Notes on a minibinder against an SRPBCC family protein

The binder covers a surface made of a run of strands with charged side chains, neighbouring loops, and a leucine-rich helix. The target is an SRPBCC family protein from Actinomycetes, possibly just one domain of it.

Target sequence: MITVEHVAAYPAAPEAVFAVLADLERHPDWQADVLSAHVDGPVRQDATVTQVRKVMGKRAEITLTVAELVPGERLVLRTAPGTRPGVTQRYTVTADGPGSRVEFRLELDGVPKLAEHLVRAQLGKQVPLLFDRLGALVAAR

Starting binder, 71 residues: SKKEKKVKKAKKLASRWLNKNGWKILDEDEDEVSEDFEKELDEVDEDDEEALMAIAVAFFLNPFGGASANQ

A model of the two together, with the target as the first chain:
Amino acid sequence: MITVEHVAAYPAAPEAVFAVLADLERHPDWQADVLSAHVDGPVRQDATVTQVRKVMGKRAEITLTVAELVPGERLVLRTAPGTRPGVTQRYTVTADGPGSRVEFRLELDGVPKLAEHLVRAQLGKQVPLLFDRLGALVAAR
Amino acid sequence: SKKEKKVKKAKKLASRWLNKNGWKILDEDEDEVSEDFEKELDEVDEDDEEALMAIAVAFFLNPFGGASANQ
């Protein structure tokens, strides 16, 4: 299993940051490789989101489930059962003075062994950039 | 060329594996190839299908995209 962790701080209040994270259909606005995201019904525990992603000129469709939702504090998205590699995205938001701290943990399970070092290196470079985009989005309105 | 064939073989193996495992690869034709991907394949025997597949999977599975930094 591969894990990547990142911590970011933002001047915005925790509720404002979490609202952006939990607006799953707006993930394309800050996750540059997500082309579209669709949620049937309200965002709640066990809701599913279907994403189309662009990677290396291809489109790939995956389904994620809201595995945990604690409003204003925690969001966990996980690929549907039976998906390999399986992906888990864990967000925890806390107050940091007048602003916010976001702790992020990405877990990939079932990555081919020969691929693991490449995947870890790529994600280590890209995850911080993603949270820079989130900060810009939260600051804009 | 032999390099182009190796790249296409690696992508096909990875797409097939991912499609069997819950990742729906929607495009059949792919023109974009990164220099890093080609470099990783240069050191791999074209008959080593497990290694070809694994390297290509790594470049497909970057869910935040090496390409996301390009935009």
């Amino acid at each position: 299993m591969i894990t990547v962790e990142h911590v970011a701080a933002y001047p915005a209040a925790p509720e404002a940051v979490f609202a952006v994270l939990a607006d799953l259909e707006r993930h394309p606005d800050w996750q540059a490789d997500v082309l579209s995201a669709h949620v049937d019904g309200p965002v709640r525990q066990d809701a599913t989101v279907t994403q189309v992603r662009k990677v290396m000129g291809k489109r790939a469709e995956i389904t994620l489930t809201v595995a945990e939702l604690v409003p204003g504090e925690r969001l966990v998205l996980r690929t549907a059962p039976g998906t390999r590699p399986g992906v888990t995205q864990r967000y925890t938001v806390t107050a940091d003075g007048p602003g916010s701290r976001v702790e992020f943990r990405l877990e990939l399970d079932g990555v081919p062994k020969l691929a693991e070092h490449l995947v870890r290196a790529q994600l280590g470079k890209q995850v911080p950039l993603l949270f820079d985009r989130l900060g810009a989005l939260v600051a804009a309105r | 060329s032999k390099k182009e064939k190796k790249v296409k073989k690696a992508k096909k193996l990875a797409s097939r594996w991912l499609n069997k495992n819950g990742w729906k690869i929607l495009d059949e034709d792919e023109d974009e190839v990164s220099e890093d991907f080609e470099k990783e394949l240069d050191e791999v025997d074209e008959d080593d299908e497990e290694a070809l597949m694994a390297i290509a999977v790594a470049f497909f599975l970057n869910p935040f995209g090496g390409a996301s930094a390009n935009q």

Every structure and every effect on binding here is a computational judgement of a modelled interface, not a measurement. Each design applies replacements to the parent sequence, meaning the best binder so far. Replacements always refer to the binder.

The first design is G22D+E40M. Loop residue G22 grazes target E61 and T83, and E40 in helix 2 rests on target L118. Of the two sequences, the predicted better binder is the parent. The variant has no reliable pose. The loop may need glycine's flexibility, but neither replacement is tested alone.

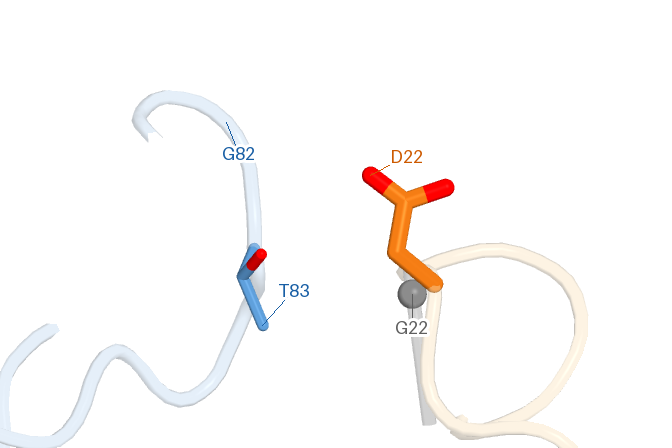
G22D beside target G82 and T83, with the old side chain gray, the new one orange and target residues blue. The close-ups each come from a single predicted structure, whose polar contacts are dashed; the text follows the consensus of the predictions, so the two can differ.

In W23D+A58Q, loop residue W23 lies against target I62, T83, P85 and V87, and A58 in helix 3 meets target L118. Introduce the pair and the prediction is a large decline in binding. The model cannot place the variant confidently. Both replacements put polar groups against mostly nonpolar surfaces, a plausible cause.

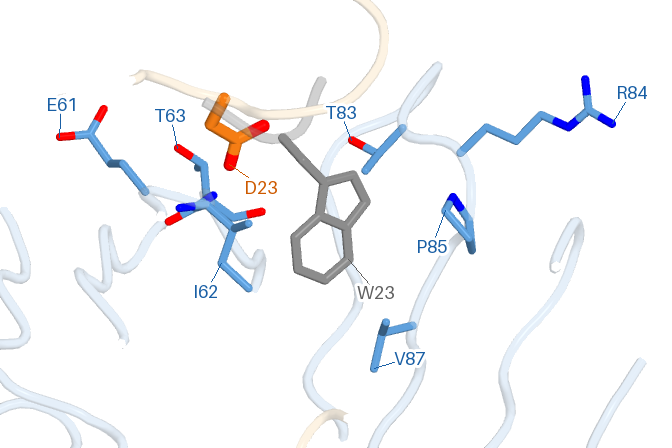
W23D laid onto the parent's pose, near target I62, T83, P85 and V87.

S15L+W17G+D27E alters S15 and W17 in helix 1, which respectively brush target K58 and cover target R84, P85 and P112, and loop residue D27, salt-bridged to target R59. The modelled interface binds worse. L15 now leans on target K58 and E27 keeps the bridge, but G17 holds nothing. Losing the indole is the likeliest cost.

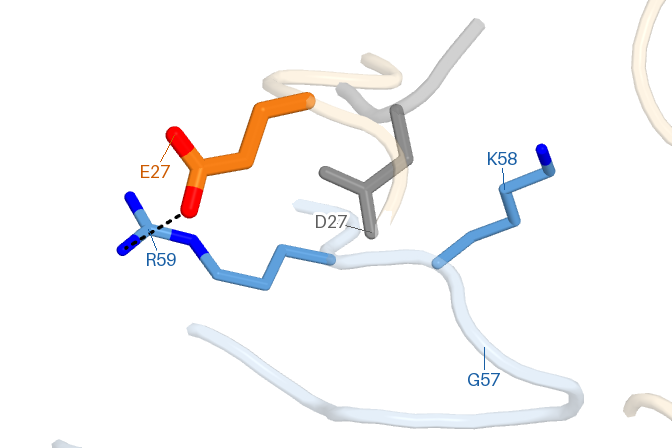
D27E beside target G57, K58 and R59.

M53S+S68A changes M53 in helix 3, which touches target P112, and S68, a tail residue without a steady partner. It leaves a weaker predicted binder. S53 loses its contact, A68 just reaches target R133, and binder W23 slips off target T83 and P85. Serine is probably too short to stand in for methionine.

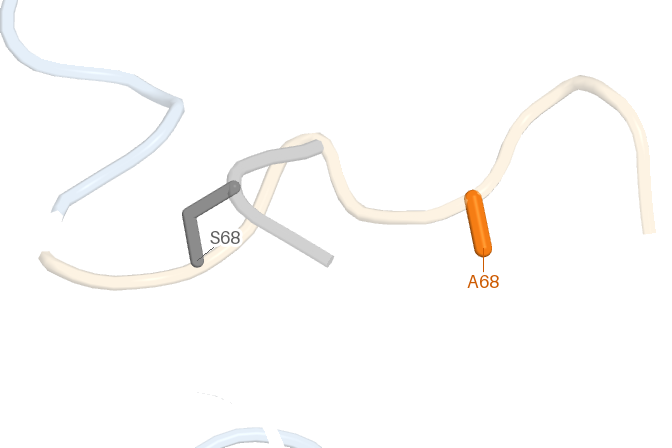
S68A with the parent laid onto the new pose and no target residue close enough to draw.

A67G changes another tail residue with no steady contact. It seems not to matter for predicted binding, and the parent stays. G67 is equally unengaged, so the methyl group probably contributes little.

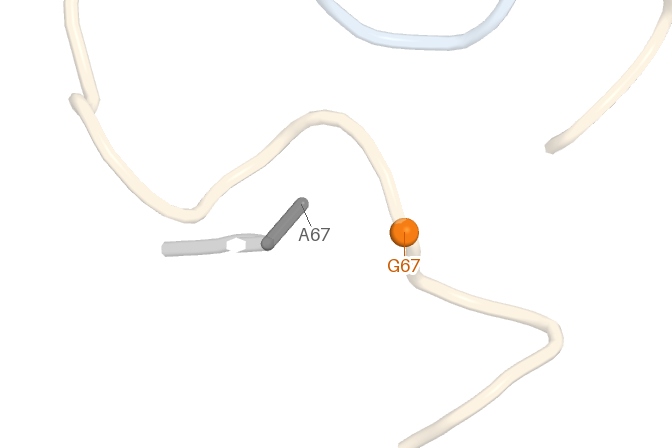
A67G, with no target residue close enough to draw.

W17E+D27T+A58P revisits W17 on target P85 and P112, D27 at target R59, and A58 on target L118. The comparison predicts that the parent binds better. No dependable pose emerges. Losing a ring, losing a charge and putting proline inside helix 3 could each be responsible.

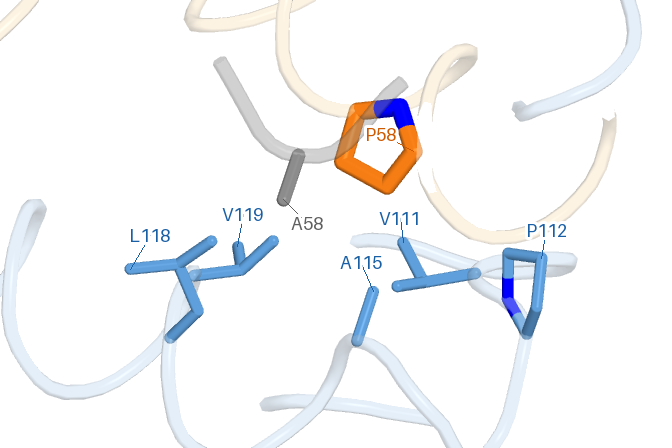
A58P near target V111, P112, A115, L118 and V119.

F64Y adds a hydroxyl to a helix 3 ring that lies on target Q126, V127 and L130. The result is no real shift in predicted binding, so the parent stays. Y64 keeps target Q126 and L130, suggesting that either ring serves.

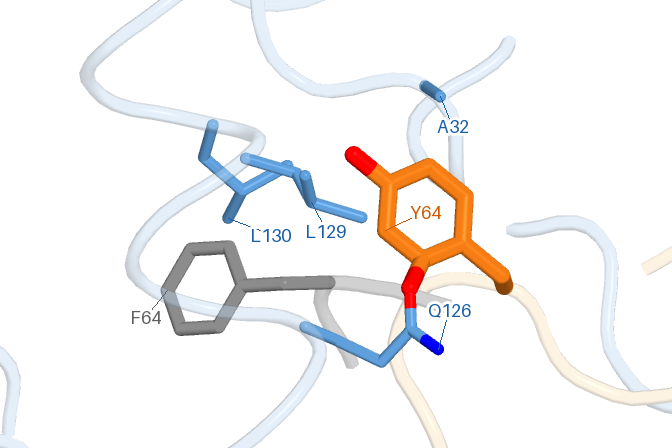
F64Y with the parent laid onto the new pose, near target A32, Q126, L129 and L130.

In A51T+G66A, A51 of helix 3 grazes target L114 and G66 in the tail has no steady partner. The modelled interface binds no differently, and neither replacement is kept. T51 still only grazes and A66 stays free, so both positions look peripheral.

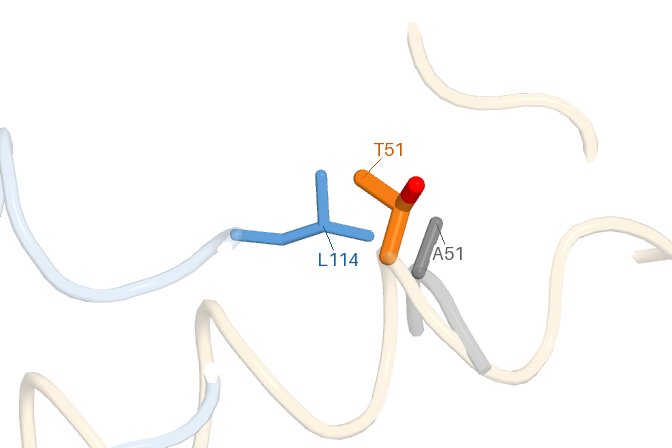
A51T beside target L114.

E30D+N62A shortens loop residue E30, which touches target G57, and N62 in helix 3, which skims target D33, Q122 and Q126. The pair makes a stronger predicted binder and becomes the parent sequence. D30 forms a salt bridge with target K54 and a backbone hydrogen bond with target G57, while A62 settles on target Q122. The shorter acid may fit this turn better, although the alanine could share the credit.

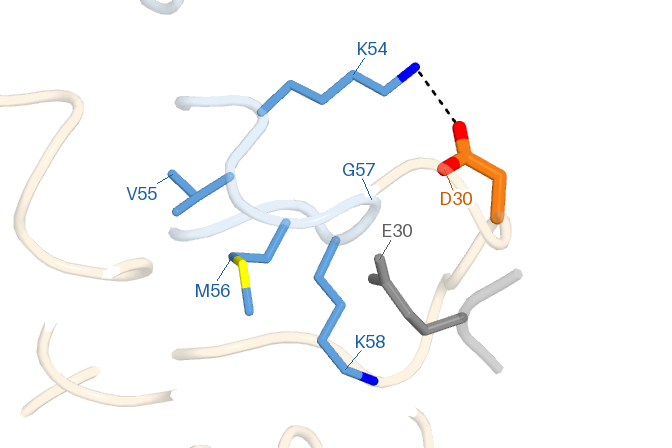
E30D beside target K54, V55, M56, G57 and K58.

D30Y+E32A+F60L replaces the loop acids D30 and E32, both now paired with target K54, and F60 of helix 3, on target V55, M56 and K58. It appears to hurt predicted binding greatly. Y30 finds no steady partner, A32 only brushes target G57, and L60 keeps just target V55. Losing both bridges and some ring packing probably adds up.

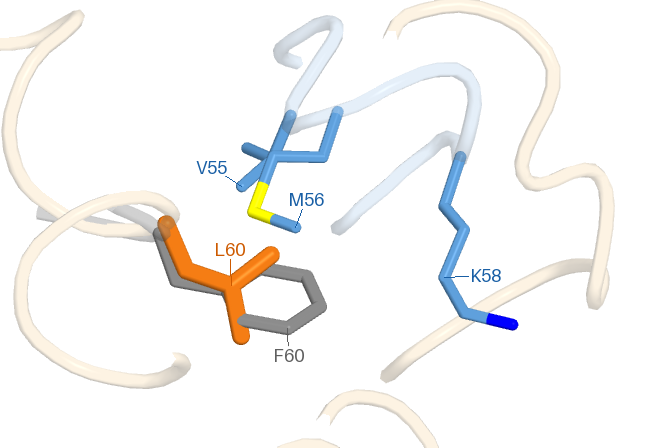
F60L beside target V55, M56 and K58.

I25V trims one carbon from a loop residue resting on target K58 and A60. Of the two, the parent is predicted to bind far better. V25 retains only target K58, which binder K11 and F60 stop packing against. Isoleucine may brace this cluster, though the contacts hardly explain so large a drop.

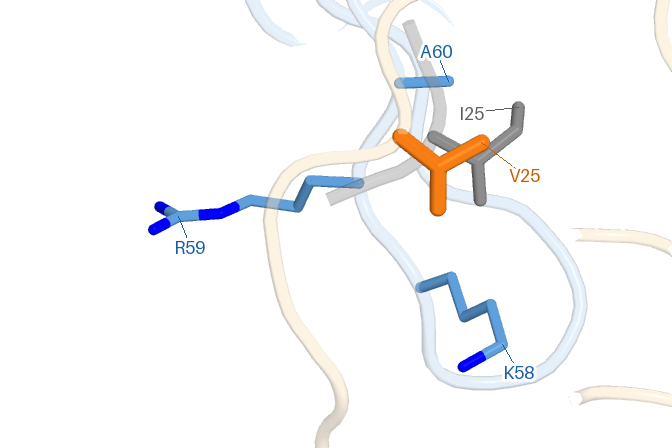
I25V beside target K58, R59 and A60.

D29T+D30Y+A62S changes loop residues D29 and D30, salt-bridged to target K58 and K54 respectively, and A62 on target Q122. The prediction is a decline in binding. T29 hydrogen-bonds to the backbone of target G57 and S62 keeps its contact, but Y30 again holds nothing. The lost charge pairs are the probable cause.

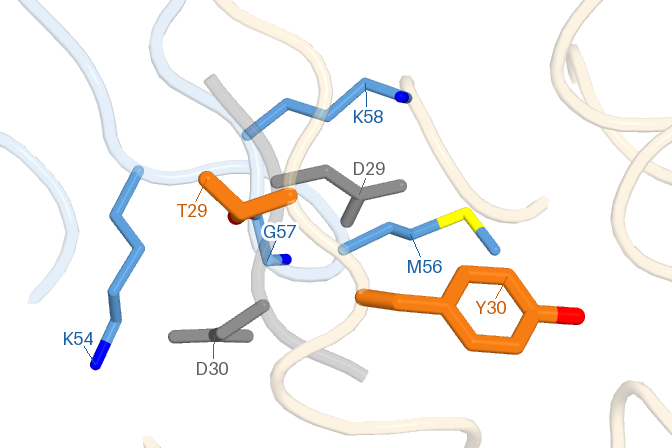
D29T and D30Y near target K54, M56, G57 and K58.

L26S+A56Y+P63S involves loop residue L26, backbone-paired with target R59, and two helix 3 residues: A56, grazing target M56, and P63, on target D33 and V55. The modelled interface binds better, and all three are carried forward. S26 preserves the pairing, which needs no leucine. Y56 packs against target M56 and hydrogen-bonds to the backbone of target V55, while the backbone of S63 bonds to target R53. Filling space and removing proline's constraint may both help.

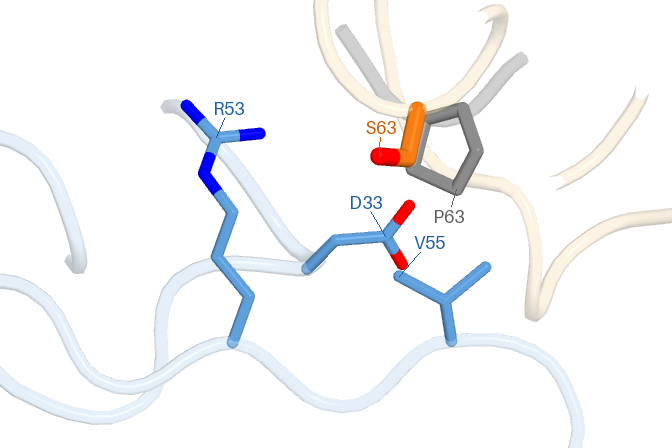
P63S beside target D33, R53 and V55.

W23Y changes the loop ring that covers target I62, T83, P85 and V87 and hydrogen-bonds to the backbone of target R84. It leaves a stronger predicted binder, the new parent sequence. Y23 lies on target I62, T83, R84 and P85 and bonds to the backbone of P85, and binder S63 gains hydrogen bonds to target D33 and R53. The smaller ring may seat its donor better while retaining packing that aspartate could not offer.

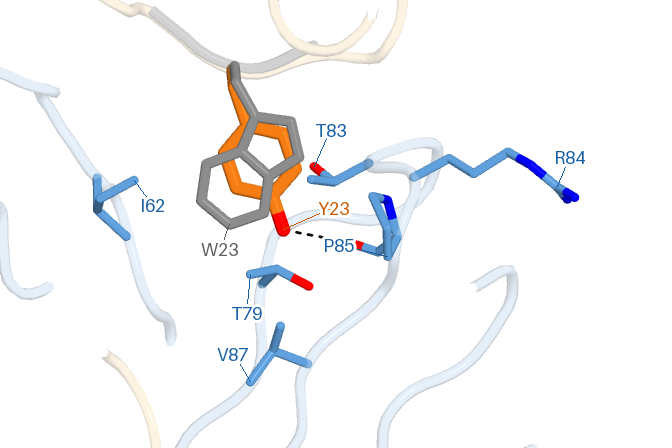
W23Y among target I62, T79, T83, R84, P85 and V87.

F59S+S68W+A69H alters F59 in helix 3, spanning target M56, L118 and Q122, and tail residues S68 and A69, now hydrogen-bonded to target D33 and Q126 respectively. It seems to hurt predicted binding. S59 bonds to target Q122 but gives up L118, W68 only brushes target Q126, and H69 is unattached. One new bond apparently cannot offset the lost packing and tail anchors.

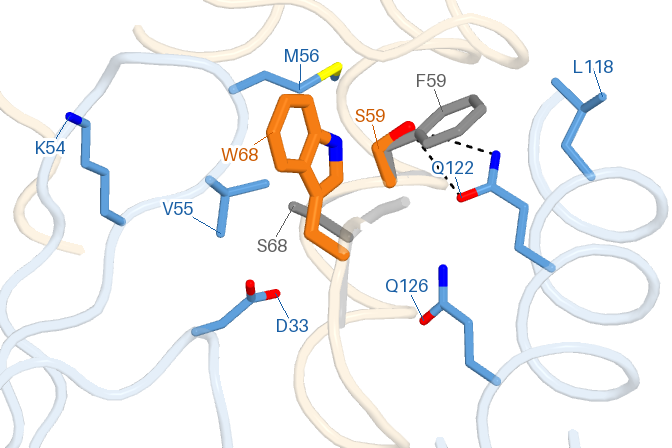
S68W and F59S near target D33, V55, M56, L118, Q122 and Q126.

E50P changes a helix 3 residue touching target L114. Neither sequence is the better predicted binder, so the parent stays. P50 makes only faint contact with target L114, suggesting that this edge matters little.

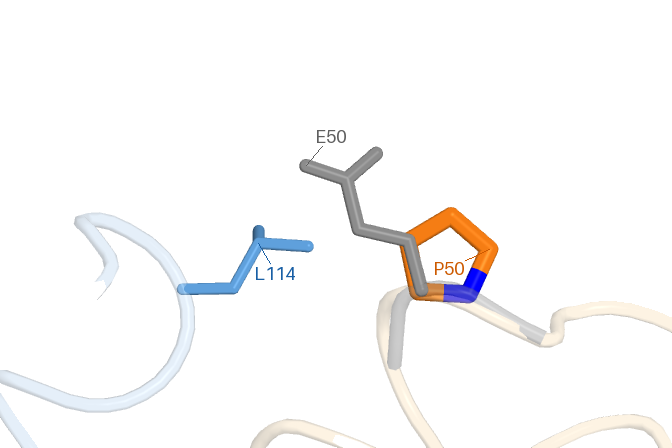
E50P beside target L114.

A54M enlarges a helix 3 residue facing target L114 and A115. Predicted binding does not shift appreciably, and the parent stays. M54 also reaches target P112, but binder V57 loses it, so the extra bulk may simply trade contacts.

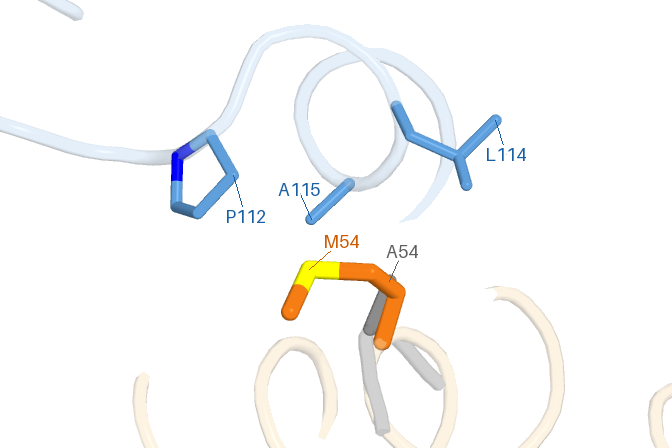
A54M beside target P112, L114 and A115.

N21E+D30N+L61N changes N21 of helix 1, backbone-paired with target R84, loop residue D30 at target K54, and L61 of helix 3, against target P85, V111 and V119. The modelled interface binds worse. E21 and N30 keep their backbone bonds, but target K54 loses its bridges to both binder positions 30 and 32, and N61 retains only target P85. Lost charge and lost nonpolar packing are both plausible causes.

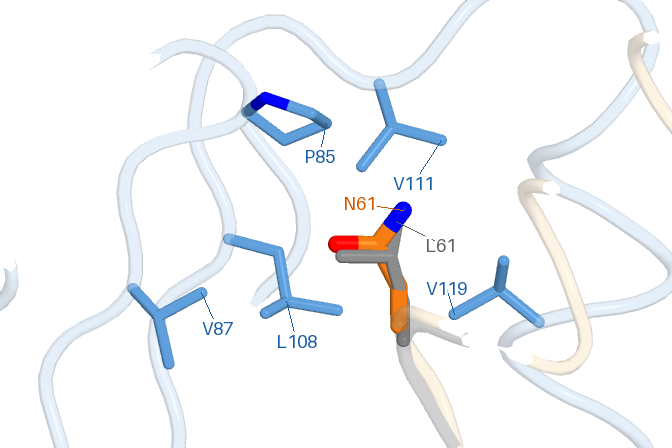
L61N near target P85, V87, L108, V111 and V119.

The best design overall carries W23Y+L26S+E30D+A56Y+N62A+P63S. Its interface is confidently modelled, and it is predicted to bind far better than the start.

Final sequence: SKKEKKVKKAKKLASRWLNKNGYKISDEDDDEVSEDFEKELDEVDEDDEEALMAIYVAFFLASFGGASANQ

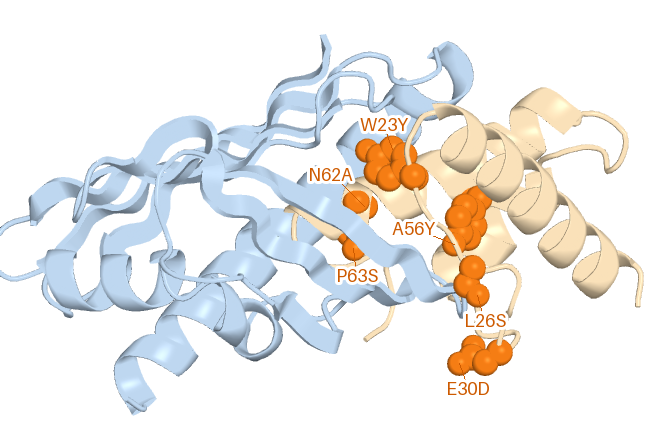
The final complex, target pale blue and binder pale orange, with side chains that differ from the start as orange spheres.

The predictions favor a binder loop that pairs its backbone with target G57, R59 and E61, with tyrosine at binder position 23 against target I62 and P85, isoleucine at 25, and acids at 29, 30 and 32 near target K54 and K58. Single replacements support positions 23 and 25; most other preferences are inferred from combined changes.

They also favor nonpolar cover from binder W17 and M53 on target P112, a small A58 and a larger L61 against target V119, and aromatic rings at binder 56, 59 and 60 around target V55 and M56. Serines at binder 63 and 68 supply hydrogen bonds to target D33, while binder 50, 51, 54, 66 and 67 tolerate the replacements tried. The changes to avoid, by these predictions, are shortening I25, neutralizing the acids beside target K54, putting proline in the middle of helix 3, and exchanging large nonpolar contacts for small or polar side chains.